User: How can an antibody cover exposed hydrophobic side chains while satisfying the charges beside them? That is the problem posed by MSMEG_5790/MSMEI_5637, an uncharacterized protein from Mycolicibacterium smegmatis.

Target: MPAGVDLEKETVITGRVVDGSGQAVGGAFVRLLDGSDEFTAEVVASATGDFRFFAAPGTWTVRALSSAGNGNVTVAPTGAGIHEVDVKVA

Starting Fv: VH: EVQLVQSGAEVKKPGSSVKVSCKASGGIFSQFIISWVRQAPGQGLEWMGVIIPRIRTTDYAQKFQGRVTITADESTSTAYMELSSLRSEDTAVYYCARYPLLASENSEPYWGQGTLVTVSS VL: NFMLTQPHSVSESPGKTVTISCTRSSGTINRLLLQWYQQRPGSAPTTVIYRGSNRPSGVPDRFSGSIDSSSNSASLTISGLKTEDEADYYCQSQSGKDYGLVFGGGTKLTVL

Predicted structure:
Amino acid sequence: MPAGVDLEKETVITGRVVDGSGQAVGGAFVRLLDGSDEFTAEVVASATGDFRFFAAPGTWTVRALSSAGNGNVTVAPTGAGIHEVDVKVA
Amino acid sequence: EVQLVQSGAEVKKPGSSVKVSCKASGGIFSQFIISWVRQAPGQGLEWMGVIIPRIRTTDYAQKFQGRVTITADESTSTAYMELSSLRSEDTAVYYCARYPLLASENSEPYWGQGTLVTVSS
Amino acid sequence: NFMLTQPHSVSESPGKTVTISCTRSSGTINRLLLQWYQQRPGSAPTTVIYRGSNRPSGVPDRFSGSIDSSSNSASLTISGLKTEDEADYYCQSQSGKDYGLVFGGGTKLTVL
């Protein structure tokens, strides 16, 4: 978590990209899609599969593309704080 | 600068297959998205399918599902598009186009020069 | 799925300014996923605008792109028109969910 993140005000969606065996998948391309499946942001997951987005409360889809396959997950933060969700790729 | 060089024009009979190559240079091939697009005479651009070589993922337009196969060889930085069961309406110029993998990337799409495929008896 | 609608043709005199529209039928137009291509007869398309408003190296600065969120549309503007600008112009986008391309129908620009 970078310095200056105010968890009383910021909504953070974070997690790891994992394969079917639960192993972390590094370097995945991760997109954040809004409730209409429209592009909002993208990042490259870390070597340990970690990703993070700052987003308003609401319904989001996190979509990962990787050498181990692709996958997505829906997450719906209701307020500020850290909202953890893993994305399973296959 | 990225360059895409495609194989030469082909004349094919109905019912046969064609395989068009697209060799990329001037970039890191594993960071390319390669789309195939065709253009019939006097018509607009029609998306056929895509390959993301780094993750070996393909996706095809519904119209071509079952007739098109897109592959890539990372060791030669070459993508291939094979269209089977050719008909006269498949006569078109076939293009490959390179897109960056991340939409936020400051890089423009690049197009190959096109490959004319003529399907006639 | 969505469609991108362009005027079939536009014309204008050398030295003047033309704007070509590209309207997305459903969903929200996204600048980062929006390109403009120029295609001269017998030639492959070439990129004149990417990511909604960025100009590739070598494209004259009289080419510009913009997004109008209220009309869910993109525009390609060519100022100081030259006869060499006579070509077909295509907008292209994709949904944020996949990598399938959606092309507009194309606009034939006639100069004079």

Expert: The binding effects described here come from predictions based on computed structures, not from measurements. Binder residues are marked HC (heavy chain) or LC (light chain), and unmarked residues are the target's. Numbering is sequential along each chain.

User: What do HC Ala103Ser and LC Asp98Ser do?

Expert: The alanine rests against Phe39 and hydrogen-bonds to Glu42 through its backbone, while the aspartate grazes Arg31 and Arg63. The design ranks about level with the start, which is kept. HC Ser103 bonds to Glu42's backbone, perhaps an even trade, and LC Ser98 stays peripheral.

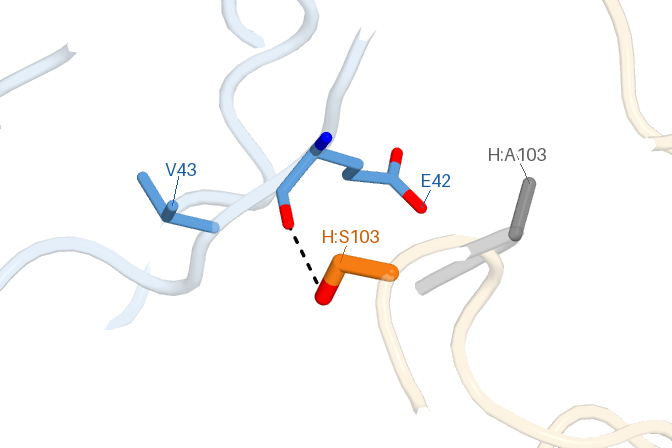
HC Ala103Ser near Glu42 and Val43, with the old side chain in gray (overlaid on the new pose), the new in orange and target residues in blue. These views use one predicted model apiece and draw its polar contacts as dashes; the text goes by what most predictions agree on, which may be fewer bonds.

User: What about HC Leu102Phe and Ala103Leu with LC Leu32Ile and Leu33Phe?

Expert: HC Leu102 touches Phe29, Glu42 and Val44, and the other three lie on or near Phe39. Again the ranking hardly moves. Those three replacements all meet Phe39, but HC Phe102 keeps only Val44, so gains may offset losses.

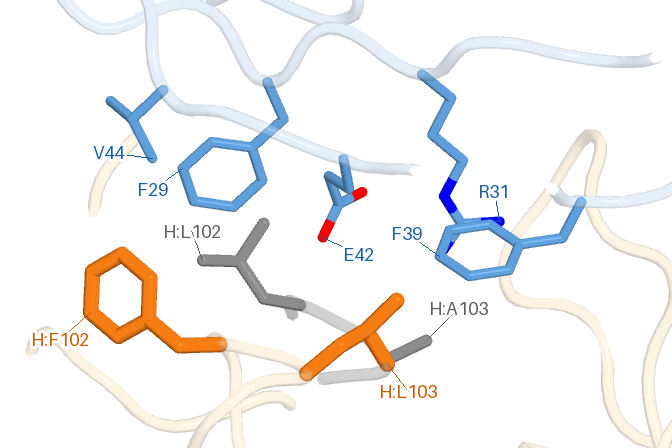
HC Ala103Leu and Leu102Phe with Phe29, Phe39, Glu42 and Val44.

User: And LC Thr28Gly, Asn30Leu and Tyr99Ile?

Expert: The threonine's backbone bonds to Glu38, the asparagine bonds to Phe39's backbone, and the tyrosine lies against Arg31 and Leu65. This design ranks lower than the start. Its placement is too uncertain to read contacts, though leucine cannot supply asparagine's side-chain hydrogen bond.

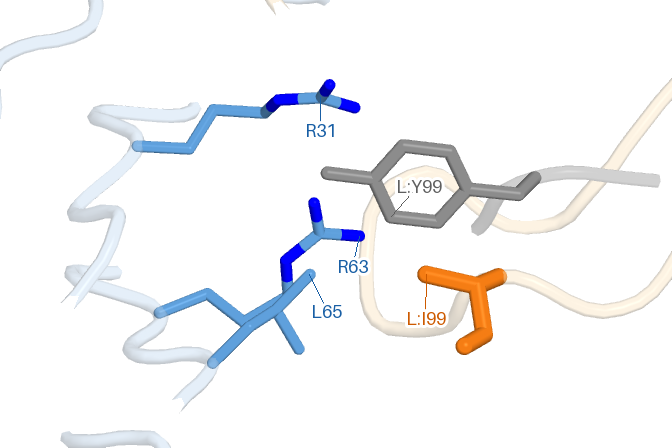
LC Tyr99Ile with Arg31, Arg63 and Leu65.

User: How do HC Leu102Tyr and LC Asn30Gln fare?

Expert: The leucine spans Phe29, Glu42 and Val44, and the asparagine holds Phe39's backbone. A weaker binder is expected. No reliable pose emerges, so crowding by the larger side chains is only a guess.

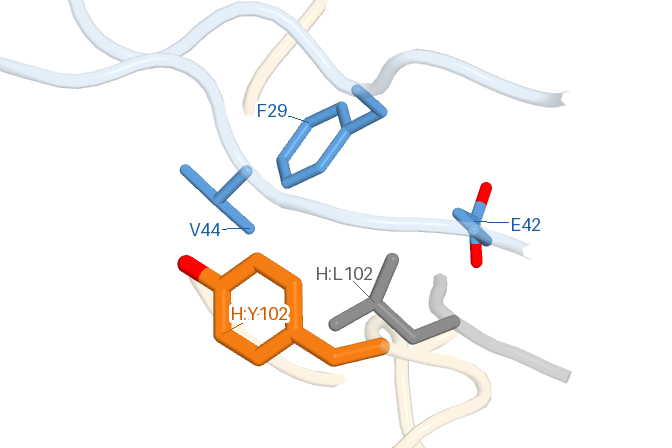
HC Leu102Tyr with Phe29, Glu42 and Val44.

User: What follows from HC Leu101Asn and Leu102Val with LC Tyr99Glu?

Expert: Both leucines touch Phe29, and the tyrosine covers Arg31 and Leu65. The rank is essentially unchanged, leaving the start as the best design so far. LC Glu99 forms salt bridges with Arg31 and Arg63, possibly compensating for lost packing. HC Asn101 stays on Phe29, while HC Val102 shifts to Phe39.

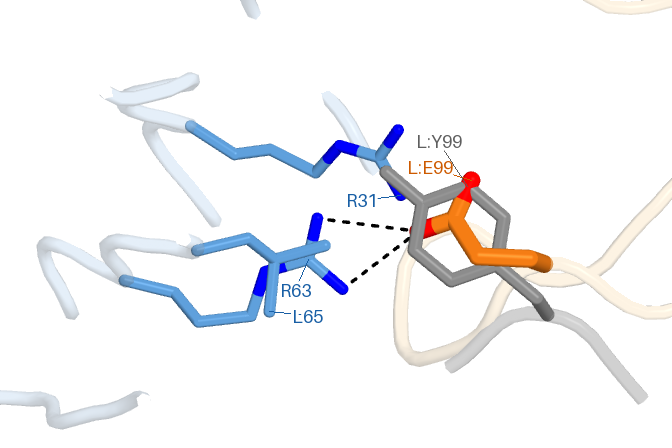
LC Tyr99Glu with Arg31, Arg63 and Leu65.

User: And HC Leu101Pro with HC Pro109Met?

Expert: In this third heavy-chain loop, the leucine touches Phe29 and the proline has no steady target contact. The design ranks far higher, and both mutations carry forward. HC Pro101 keeps Phe29, while HC Leu102 gains Phe39 and a backbone hydrogen bond to Glu42. Proline may favor a suitable loop shape, but either mutation could be responsible.

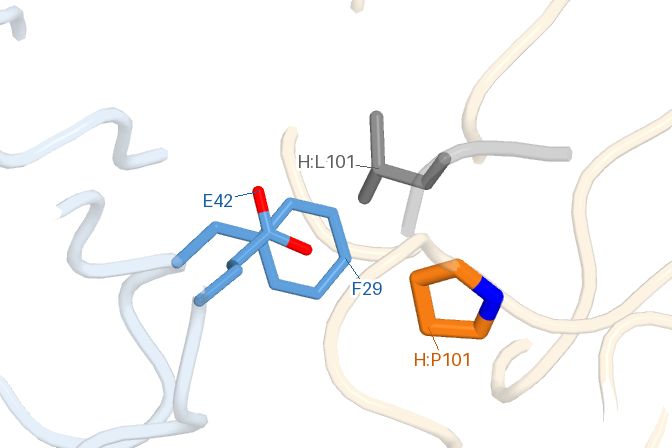
HC Leu101Pro with Phe29 and Glu42.

User: What about HC Pro101Leu and Ala103Lys with LC Gly96Gln?

Expert: The proline meets Phe29, the alanine meets Glu42 and Val43, and the glycine's backbone bonds to Arg31. This ranks worse than the best design so far. LC Gln96 adds a hydrogen bond to Glu38, but HC Leu102 and Lys103 let go of Glu42, which may outweigh it.

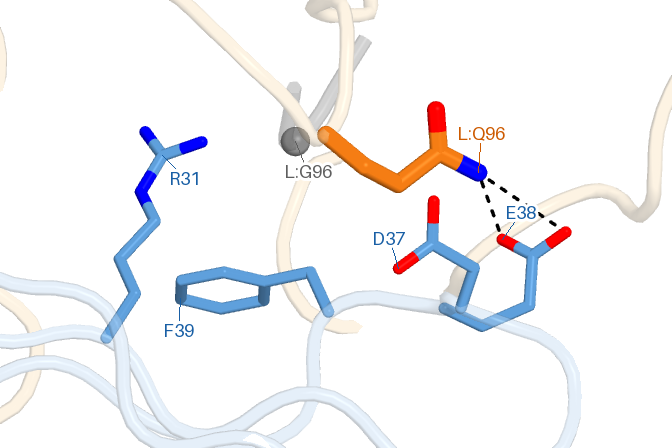
LC Gly96Gln with Arg31, Asp37, Glu38 and Phe39.

User: Suppose the mutations are HC Thr57Val, Ala103Ser and Ser107Asn with LC Ser95Glu?

Expert: Only the alanine has steady contacts, with Glu42 and Val43. The result is roughly a tie, so nothing is kept. HC Ser103 bonds to Glu42's backbone as HC Leu102 loses its bond to that residue, plausibly cancelling out. LC Glu95 merely brushes Arg31.

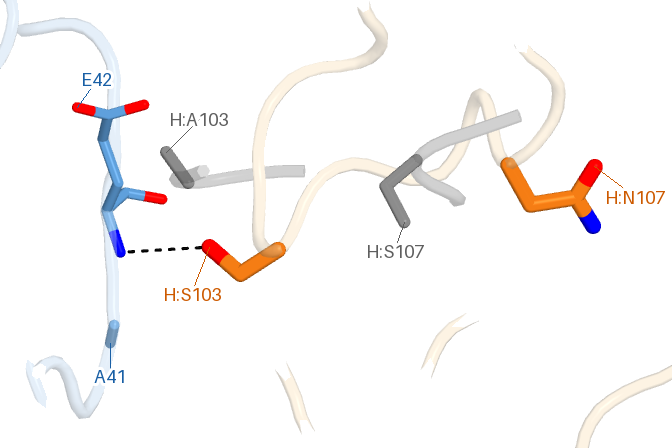
HC Ala103Ser and Ser107Asn with Ala41 and Glu42, the old binder overlaid on the new pose.

User: How about HC Ile52Phe and Pro101Met with LC Tyr99Ile?

Expert: Both HC residues sit against Phe29, and the tyrosine against Leu65. The design is expected to be a weaker binder. HC Phe52 reaches Leu65 and HC Met101 reaches Glu42, but LC Ile99 makes little contact. HC Leu102 also loses Phe39 and its Glu42 bond, suggesting a shifted loop.

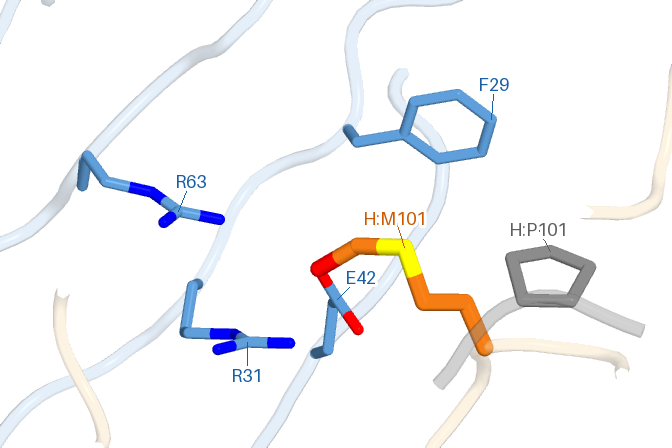
HC Pro101Met with Phe29, Arg31, Glu42 and Arg63.

User: And HC Ile52Leu with LC Thr28Ser and Gly96Ser?

Expert: The isoleucine contacts Phe29, the threonine now just skims Glu38, and the glycine bonds to Arg31. This ranks far better and becomes the best design so far. LC Ser96 keeps the Arg31 bond and adds hydrogen bonds to Glu38 and Phe39's backbone, nestling against both. The other two preserve their contacts, so that small hydroxyl is the likeliest contributor, though it is not tested alone.

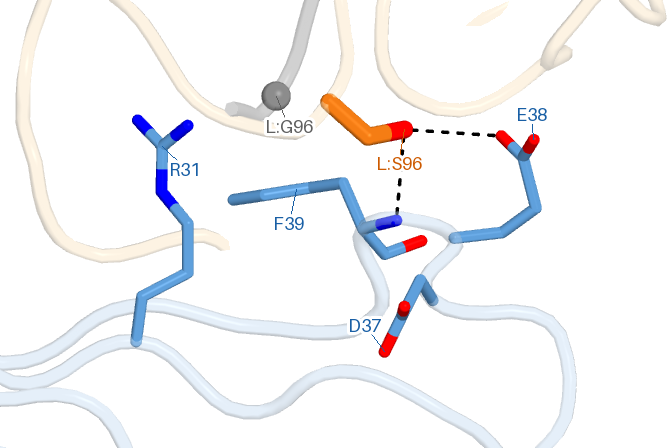
LC Gly96Ser with Arg31, Asp37, Glu38 and Phe39.

User: What do HC Pro100Leu and Ala103Ser do with LC Ser95Glu and Asp98Ser?

Expert: The proline has no lasting contact, and the alanine now grazes Thr40 through Glu42. The serine brushes Arg31, to which the aspartate's backbone bonds. The design ranks lower. HC Ser103 gains bonds to Glu42's backbone and LC Ser98 keeps Arg31, while LC Lys97 loses packing against Asp37. These contacts do not clearly explain the drop.

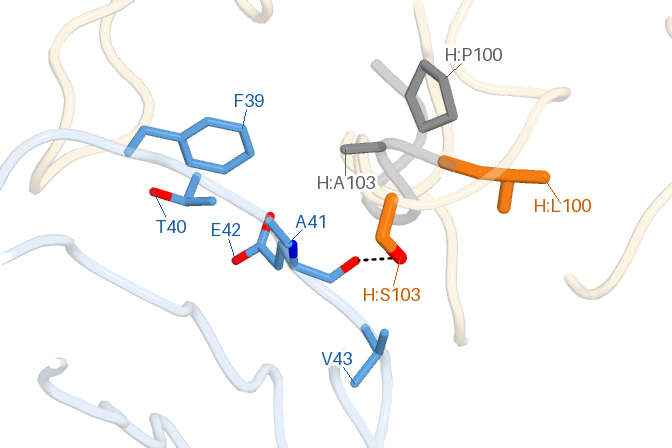
HC Ala103Ser and Pro100Leu with Phe39 through Val43.

User: And HC Ile33Leu and Ala103Asp with LC Ser28Lys and Ser96Trp?

Expert: The isoleucine touches Phe29, the alanine and LC Ser28 make only glancing contacts, and LC Ser96 bonds to Arg31, Glu38 and Phe39. This ranks far worse, with no dependable pose. Tryptophan may be too bulky for serine's place, and aspartate may repel Glu42.

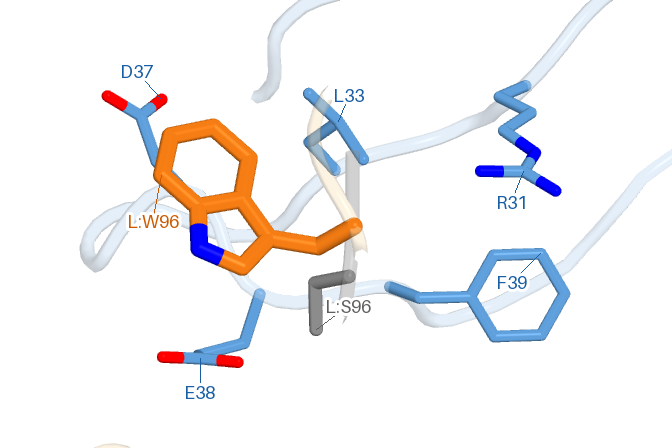
LC Ser96Trp with the target's Arg31, Leu33, Glu38 and Phe39.

User: What about HC Gln31Phe, Leu52Met, Pro101Asn and Leu102Lys?

Expert: Together the old residues cover Phe29 and Glu42 through Val44. A weaker binder is expected. HC Met52 and Asn101 retain Phe29, but HC Phe31 and Lys102 scarcely reach the target, so poorer coverage of the valines is a plausible cause.

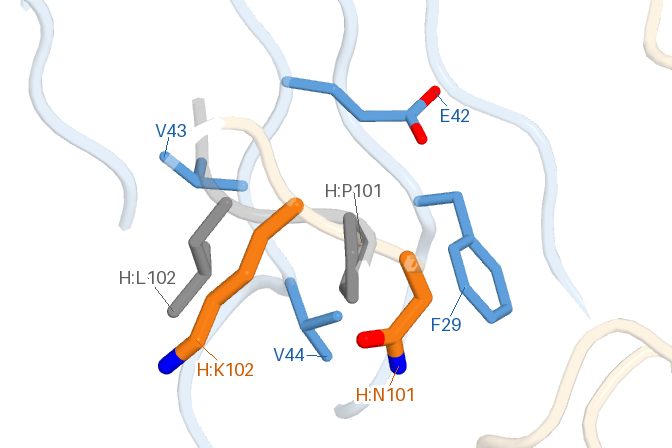
HC Pro101Asn and Leu102Lys with Phe29, Glu42, Val43 and Val44.

User: And HC Pro53Val and Ala103Ser with LC Ser95Glu and Asp98Ser?

Expert: The proline lacks a steady contact, the alanine skims Thr40 through Glu42, and both LC residues adjoin Arg31. The design ranks slightly higher and is kept. HC Ser103 pairs backbone to backbone with Glu42, and HC Val53 grazes Phe29. The same three companion mutations rank lower with HC Pro100Leu, suggesting that losing HC Pro100 hurts, HC Val53 helps, or both.

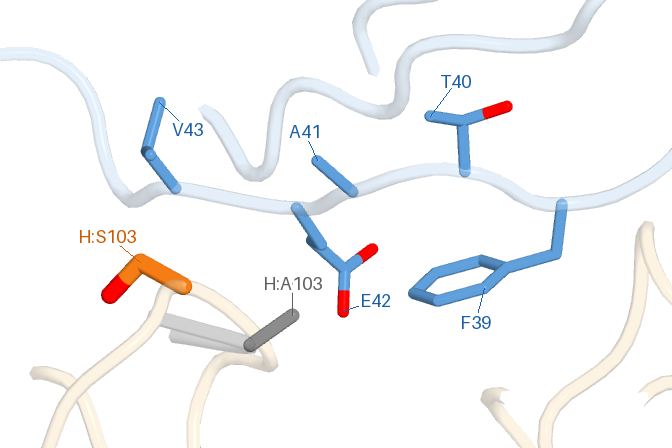
HC Ala103Ser with Phe39 through Val43.

User: Which design is best overall?

Expert: That last one, which ranks far higher than the start. It carries HC Ile52Leu, Pro53Val, Leu101Pro, Ala103Ser and Pro109Met, with LC Thr28Ser, Ser95Glu, Gly96Ser and Asp98Ser.

Final Fv: VH: EVQLVQSGAEVKKPGSSVKVSCKASGGIFSQFIISWVRQAPGQGLEWMGVILVRIRTTDYAQKFQGRVTITADESTSTAYMELSSLRSEDTAVYYCARYPPLSSENSEMYWGQGTLVTVSS VL: NFMLTQPHSVSESPGKTVTISCTRSSGSINRLLLQWYQQRPGSAPTTVIYRGSNRPSGVPDRFSGSIDSSSNSASLTISGLKTEDEADYYCQSQESKSYGLVFGGGTKLTVL

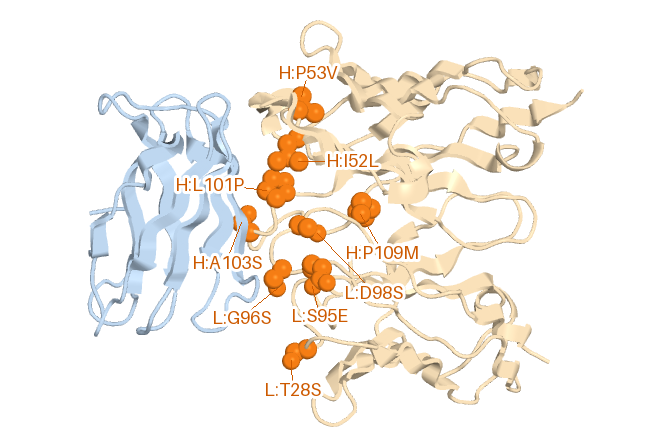
The final complex, with the target pale blue, the binder pale orange and mutated side chains as orange spheres.

User: What does this target want from a binder?

Expert: The predictions favor aliphatic side chains over its aromatic rings: HC Ile33, Leu52 and Ile55 on the target's Phe29, and HC Leu102, LC Leu32 and LC Leu33 on its Phe39. Around these they favor polar partners, with LC Asn30 and LC Ser96 bonding to Phe39's backbone, LC Lys97 pairing with Asp37, and HC Ser103 meeting Glu42's backbone. LC Tyr99 covers Arg31 and Leu65.

They also favor keeping prolines at HC 100 and 101, and avoiding bulk at LC 96, isoleucine at LC 99, replacement of LC Asn30, and charges at HC 102 or 103. Each caution is tentative, because these mutations appear only in combination.